# Designing a minibinder for a Nocardia 2'-5' RNA ligase family protein

The target is a 2'-5' RNA ligase family protein from Nocardia, possibly a single domain of it. Its site consists mostly of strands and loops, which a 91-residue minibinder meets with a strand, helices and loops.

Target sequence: MTFEGGSPVGRLVELFAPTLARIPTMDPVAREGLHITIQGIGFTDEVSAGDIEQIVDAARHRLGLRRSFDIAIGPPVVDEETIGMPVSDPDGLRQVRADLQSAIGGVWGTDRVPERGSTFTPHLSLSYSTGIASMSALRQLLQQNSLDGVRTLEHISAVSLIELNRDNHRYEWREIAKVELGMER

Starting binder: MSDYSHPPESLSQGALEAIAFLRRLDLDALDEDAAYAEFKRAYFRRHPSRPEFPADVGSYIMISVGGPESSDLRYGWFFALREVRRARRAR

A model of the two together, with the target as the first chain:
């Protein structure tokens, strides 16, 4: 599942695109590739299809009881790797992640849940670095284009389990399952 | 598409350095996000330009909102973490 073109995040990409295209040391992320990582599971040589089915079932049960919600995204942050958009009010996503970790723990045991005990700092990357760049110059470019204060709200109604690879020197993926939150009232 | 372990000489510099970094840590008490942030800062001090991550390190499953794109350094980090955990379980 990807962000829709008319969604707040989809419009965010269009807003940044002219400026990001001017940066020769950055690869902009296309709308279809934009994501907020919630929880890692593992490489497919260690994760069986049966485990995935059990995790999906448990996740659907838990997340189906949780109301959908909004997240605040931004303002942008520049670091060595990305121009990205942190989630400034992460509590809703932290609750979703806790439910997902409980679902995984029910299948593998709590001691085998990946990312257990980790600080969770959700974010959305708009571009990835491909070469040397001055971070201060990139911040100045965002400011000069009135992008340094941009924020948006995105509605979260589902998460996706995805299988990702780089077998063809590009990121390729498929959605294994979509897990929906309960309906907003 | 195949899911296999690469020989060490075919791994990216980022993956090799991530393995070395993680071997020095207590993986039972690991804060993965904080560890990656520290690793990333150290990596870019030593390597101002990044090498492309080699293909064919396997498929990774995760849960996200939106699409799946990741950085080559972060993908190498996921691989390195698996390799170090696997090695410690074998002892």

All structures and binding effects here are computational predictions, not experimental measurements. Each trial mutates the reference, meaning the best binder so far, and is compared with it.

## Trial 1: S2N and K40R

Do S2N and K40R together tend to improve or spoil binding?

Prediction: They seem to do neither, so the reference stays.

Binder position 2 has no steady contact either way. In helix 2, Arg40 preserves lysine's positive charge and salt bridges to target Asp79 and Glu81, adding one to Glu80 without evident benefit.

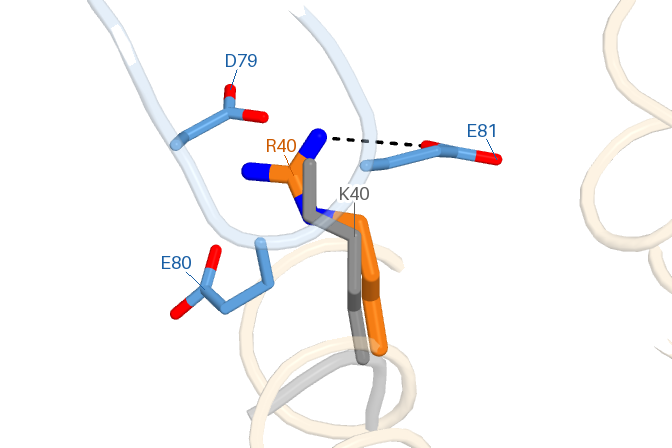
K40R beside target Asp79, Glu80 and Glu81, with the old side chain gray, the new one orange and target residues blue. Each close-up shows one of several predicted models, with close polar atoms joined by dashes; some don't hold up in repeat predictions, and the text doesn't count them.

## Trial 2: E69P

True or false: E69P would cost the binder some binding.

Prediction: False; it gains binding and becomes the reference.

In a binder loop, Glu69 makes backbone hydrogen bonds to target Gly33 and His35. Pro69 gives these up and rests against target His35 and Leu164. Proline's ring restricts the backbone, which may favor a useful loop shape.

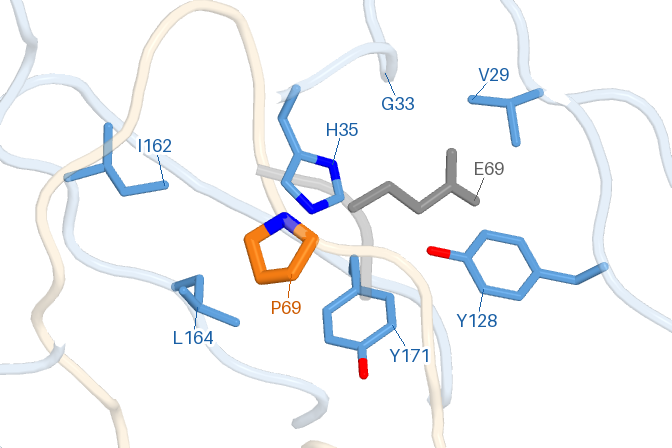
E69P with target Gly33, His35, Leu164 and Tyr171.

## Trial 3: K40L and P48V

Do K40L and P48V leave the target bound more firmly?

Prediction: No, far less firmly. Both are dropped.

Leu40 still touches target Glu81 but cannot form salt bridges with it or Asp79. Binder loop residue 48 contacts target Ile132 either way. The lost charge is the likelier cause, though neither mutation is tested alone.

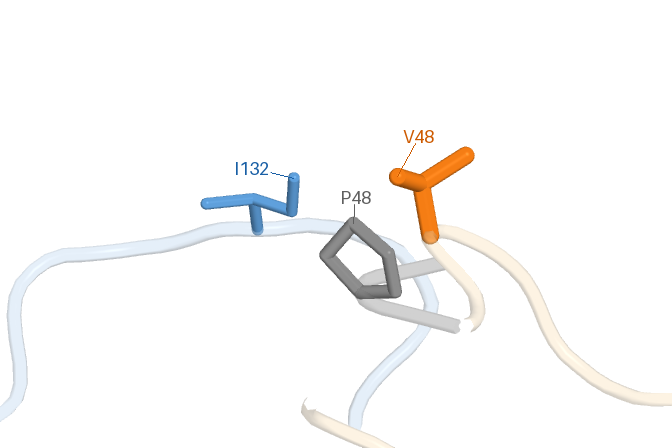
P48V beside target Ile132.

## Trial 4: S70I

Would S70I be a gain or a loss for binding?

Prediction: A loss. The reference keeps Ser70.

Binder Ser70 touches target Tyr128 and Tyr171; Ile70 touches target His35 and Tyr171, with a backbone hydrogen bond to the latter. Neighboring Pro69 loses its packing against target His35, suggesting that the branched side chain shifts the loop.

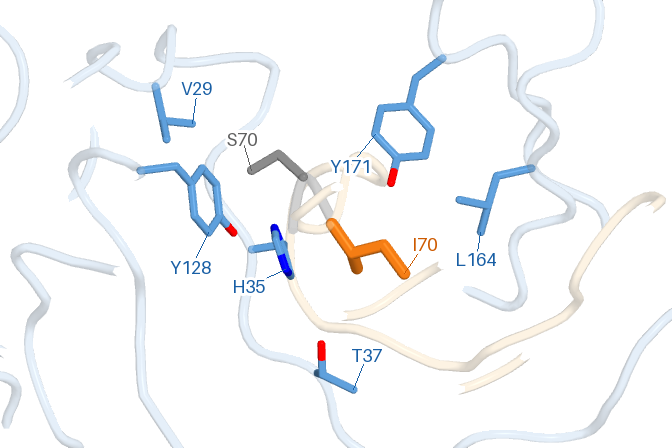
S70I with target His35, Tyr128 and Tyr171.

## Trial 5: R50N and Y60W

In which direction do R50N and Y60W shift affinity?

Prediction: Neither; affinity is likely unchanged, and the reference stands.

In a binder loop, Asn50 loses arginine's salt bridge to target Asp27, while nearby binder residues gain contacts that may compensate. On the strand, Trp60 remains aromatic and keeps tyrosine's contacts with target Gly40, Gly42, Phe43 and Leu164.

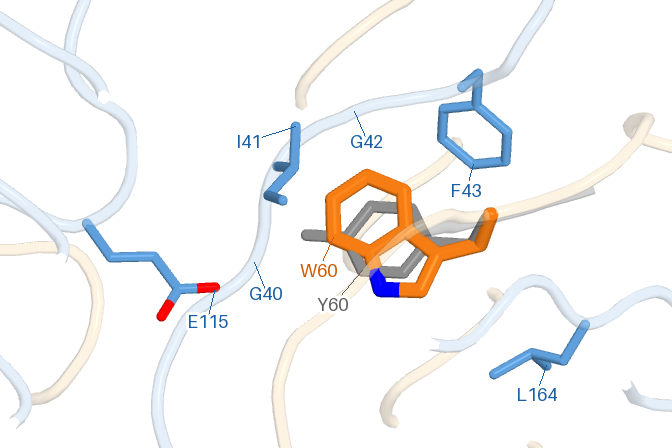
Y60W with target Gly40, Gly42, Phe43 and Leu164.

## Trial 6: D31V and I61V

Do D31V and I61V tend to improve or spoil binding?

Prediction: They tend to spoil it, and neither is kept.

Nonpolar Val31 loses the hydrogen bonds that aspartate makes from this loop to target Thr119. On the strand, the smaller Val61 retains its backbone bonds but no longer reaches target Thr44 or Glu163. Either loss could be responsible.

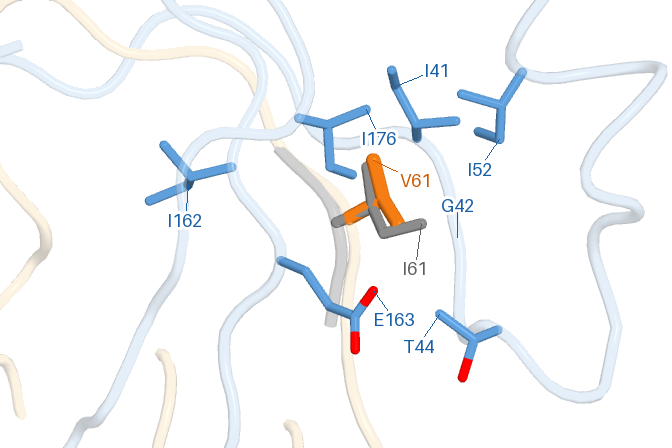
I61V with target Ile41, Thr44, Ile52 and Glu163.

## Trial 7: S70L

True or false: S70L would cost the binder some binding.

Prediction: True, binding weakens. Ser70 stays.

Leu70 exchanges serine's packing against target Tyr128 and Tyr171 for contact with Leu164 and a backbone bond to Tyr171. Binder Pro69 loses its packing against target His35 and Leu164, again suggesting that bulk beside this proline disturbs the loop.

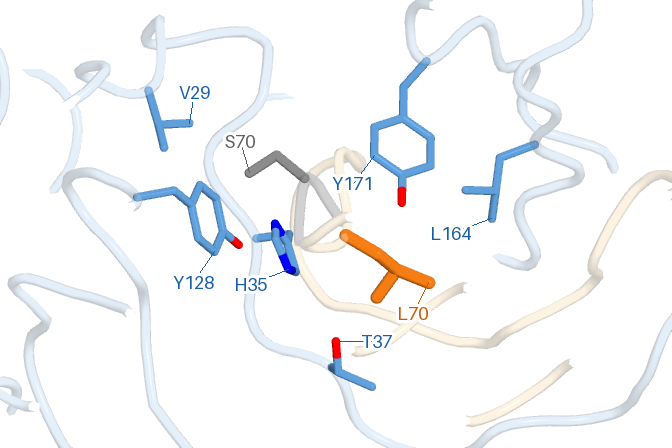
S70L with target Tyr128, Leu164 and Tyr171.

## Trial 8: P69E and S70I

Do P69E and S70I leave the target bound more firmly than the reference does?

Prediction: Yes, more firmly. Both enter the reference.

Restored Glu69 trades proline's contacts for target Val29, Gly33 and Tyr171, with backbone bonds to Gly33 and Tyr128. Binder Ile70 meets target His35 and Tyr171, as in trial 4. Only position 69 differs from that variant, so a more flexible backbone may be what accommodates isoleucine.

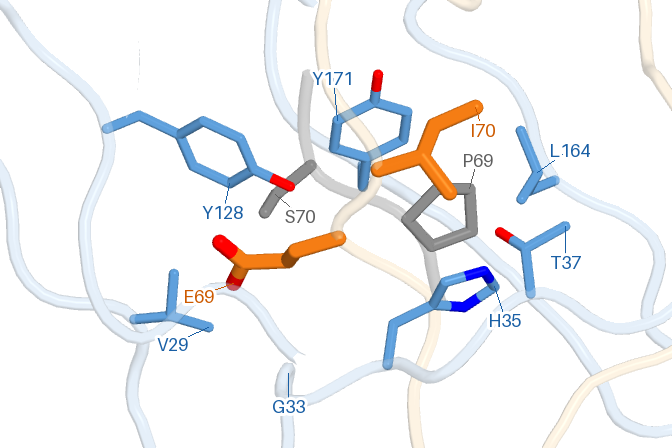
P69E and S70I with target Val29, Gly33, His35 and Tyr171.

## Trial 9: I61L

Would I61L be a gain or a loss for binding?

Prediction: Neither one. Ile61 stays.

Leucine preserves the strand's backbone bonds to target Ile41 and Gly42 and most of its packing, exchanging target Ile176 for Leu161. An equally large hydrophobic side chain apparently serves as well.

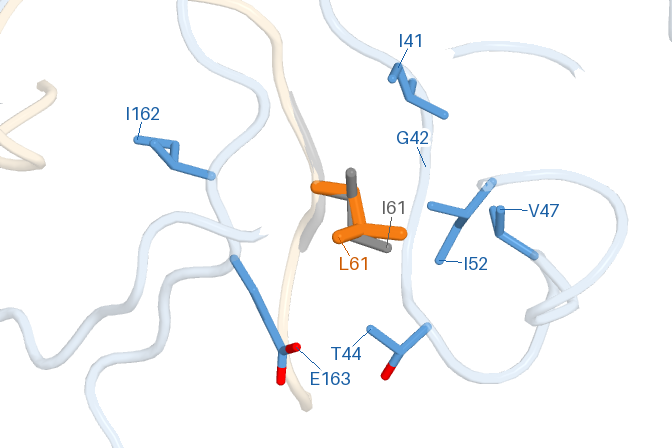
I61L with target Ile41, Thr44, Val47 and Ile52.

## Trial 10: A37R

Which way does A37R shift affinity?

Prediction: Neither way; affinity is likely unchanged. Ala37 stays.

In helix 2, Ala37 has no lasting target contact. The much longer arginine only grazes target Thr121 and finds no salt-bridge partner.

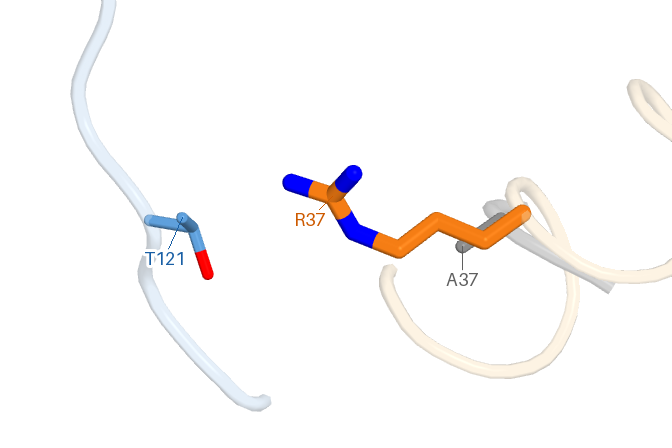
A37R beside target Thr121.

## Trial 11: F78L

Does F78L tend to improve or spoil binding?

Prediction: It seems to do neither. Phe78 stays.

Both side chains lie against target Phe43 from helix 3, suggesting that this hydrophobic contact does not require an aromatic ring.

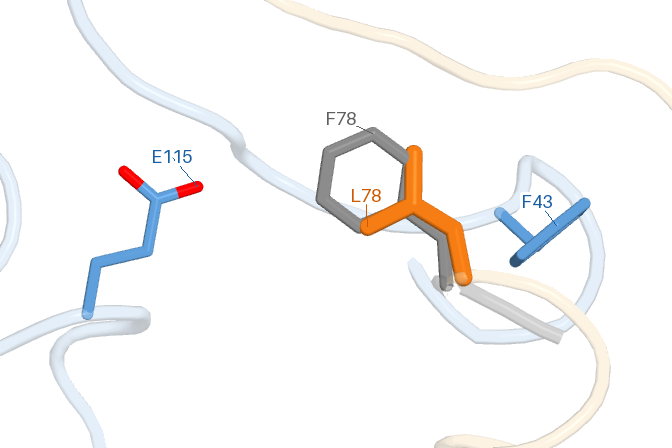
F78L with target Phe43 and Glu115.

## Trial 12: M62Q and G66L

True or false: M62Q with G66L would cost the binder some binding.

Prediction: True, and the loss is large. Both are dropped.

On the strand, Met62 lies against target His35, Thr37, Ile162 and Leu164; polar Gln62 retains only the last of these packing contacts. In the binder loop, Leu66 touches target Phe3 but loses glycine's backbone bond to target Met1. Reduced packing, reduced flexibility or both could explain the result.

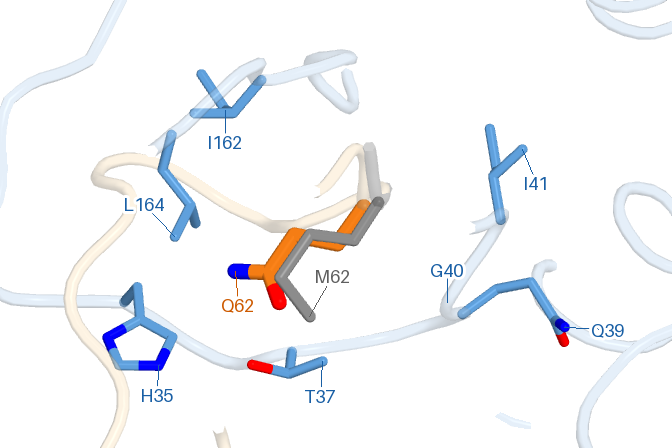
M62Q with target His35, Thr37, Ile162 and Leu164.

## Trial 13: S59H

Does S59H leave the target bound more firmly?

Prediction: No, about as firmly. Ser59 stays.

Just before the strand, His59 keeps serine's backbone bond to target Thr44 and adds hydrogen bonds to target Glu163 and Asp167. The contacts do not explain why no gain follows.

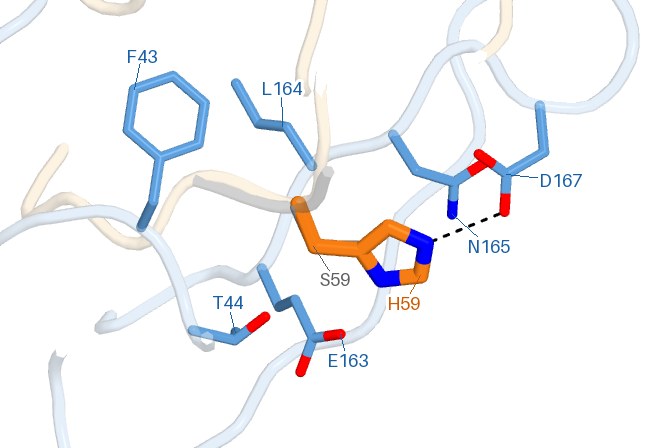
S59H with target Thr44, Glu163 and Asp167.

## Trial 14: P51K

Would P51K be a gain or a loss for binding?

Prediction: Neither one. Pro51 stays.

This loop position gives up proline's contact with target Thr130 for a lysine salt bridge to target Asp27, perhaps an even exchange.

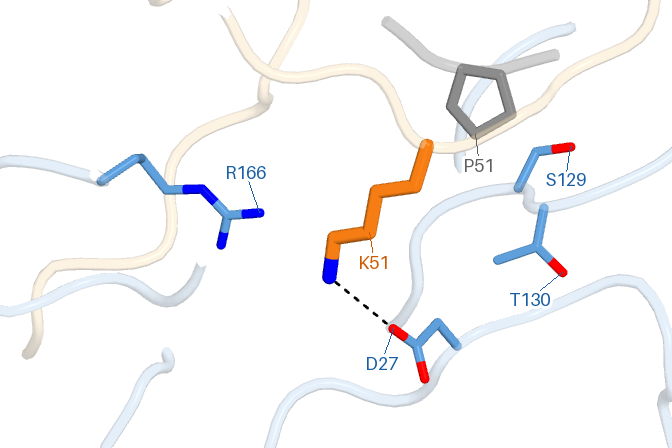
P51K with target Asp27 and Thr130.

## Trial 15: S49V

In which direction does S49V shift affinity?

Prediction: Neither; affinity likely holds steady. Ser49 stays.

From its loop, Ser49 touches target Gly131 and Ile132. Valine keeps only the first contact, so its hydrophobic surface seems to find little use.

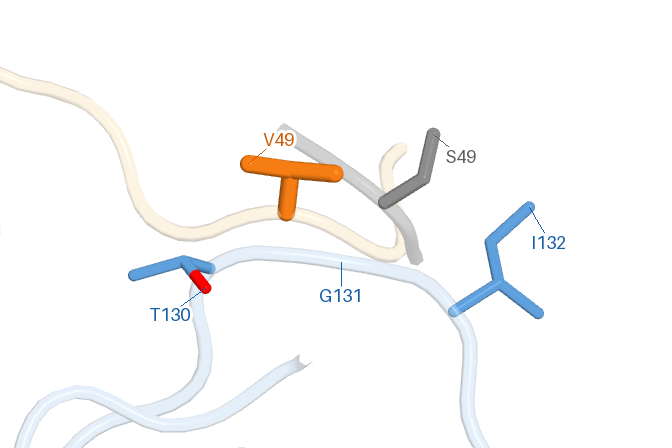
S49V with target Thr130, Gly131 and Ile132.

## Trial 16: G67N and S71Q

Do G67N and S71Q tend to improve or spoil binding?

Prediction: They seem to do neither, and the reference stands.

In the binder loop, Asn67 adds hydrogen bonds to target Thr2 and Glu32 but loses one to His35. Binder Gln71 keeps serine's bond to target Glu81 while losing backbone bonds to Tyr128 and Tyr171. These changes may cancel.

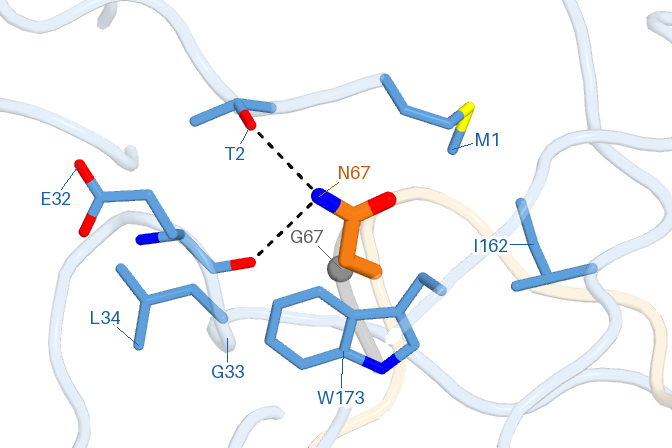
G67N with target Thr2, Glu32, Leu34 and Trp173.

## Trial 17: Y75F

True or false: Y75F would cost the binder some binding.

Prediction: False; binding is retained. With no gain, Tyr75 stays.

In helix 3, Phe75 still meets target Phe43, Leu164 and Asn165, swapping Tyr171 for Arg166. The binder tyrosine's hydroxyl appears dispensable.

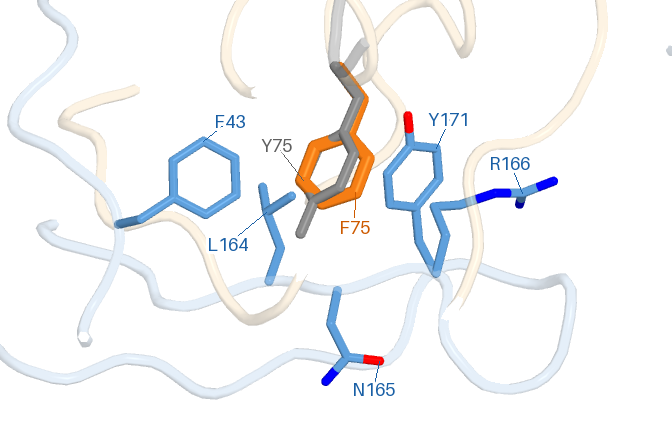
Y75F with target Phe43, Leu164, Arg166 and Tyr171.

## The best design

The trial 8 design is the best overall, with far better predicted binding than the start. Because position 69 returns to glutamate, its only net mutation is S70I.

Final binder: MSDYSHPPESLSQGALEAIAFLRRLDLDALDEDAAYAEFKRAYFRRHPSRPEFPADVGSYIMISVGGPEISDLRYGWFFALREVRRARRAR

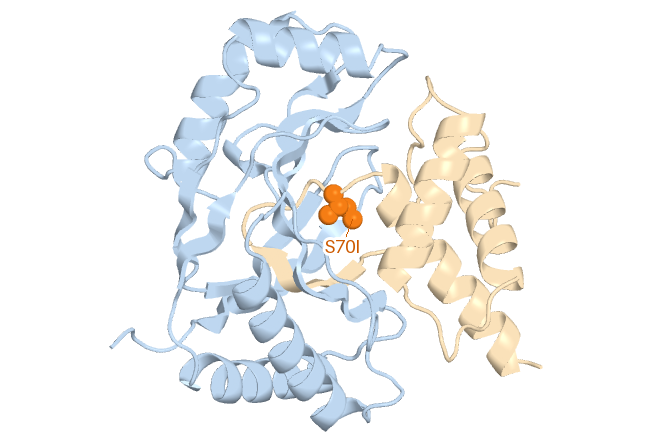
The final complex, with the target pale blue, the binder pale orange and the side chain changed by S70I as orange spheres.

## What this target wants

The predictions favor a binder strand at positions 60–65 that pairs with the target's backbone and carries substantial hydrophobic side chains: an aromatic at 60, isoleucine or leucine at 61, and methionine at 62. In the following loop they favor Ile70 against target His35 and Tyr171, provided it follows binder Glu69 rather than proline.

The favored designs also have lysine or arginine at 40, facing target Asp79 and Glu81, and aspartate at 31, bonding to target Thr119. Against target Phe43, binder position 75 accepts tyrosine or phenylalanine, and 78 phenylalanine or leucine.

The predictions argue against isoleucine or leucine after binder Pro69, and against the pairs K40L/P48V, D31V/I61V and M62Q/G66L, whose individual effects remain unresolved. Extra polar contacts at binder positions 51 and 59 bring no clear predicted gain.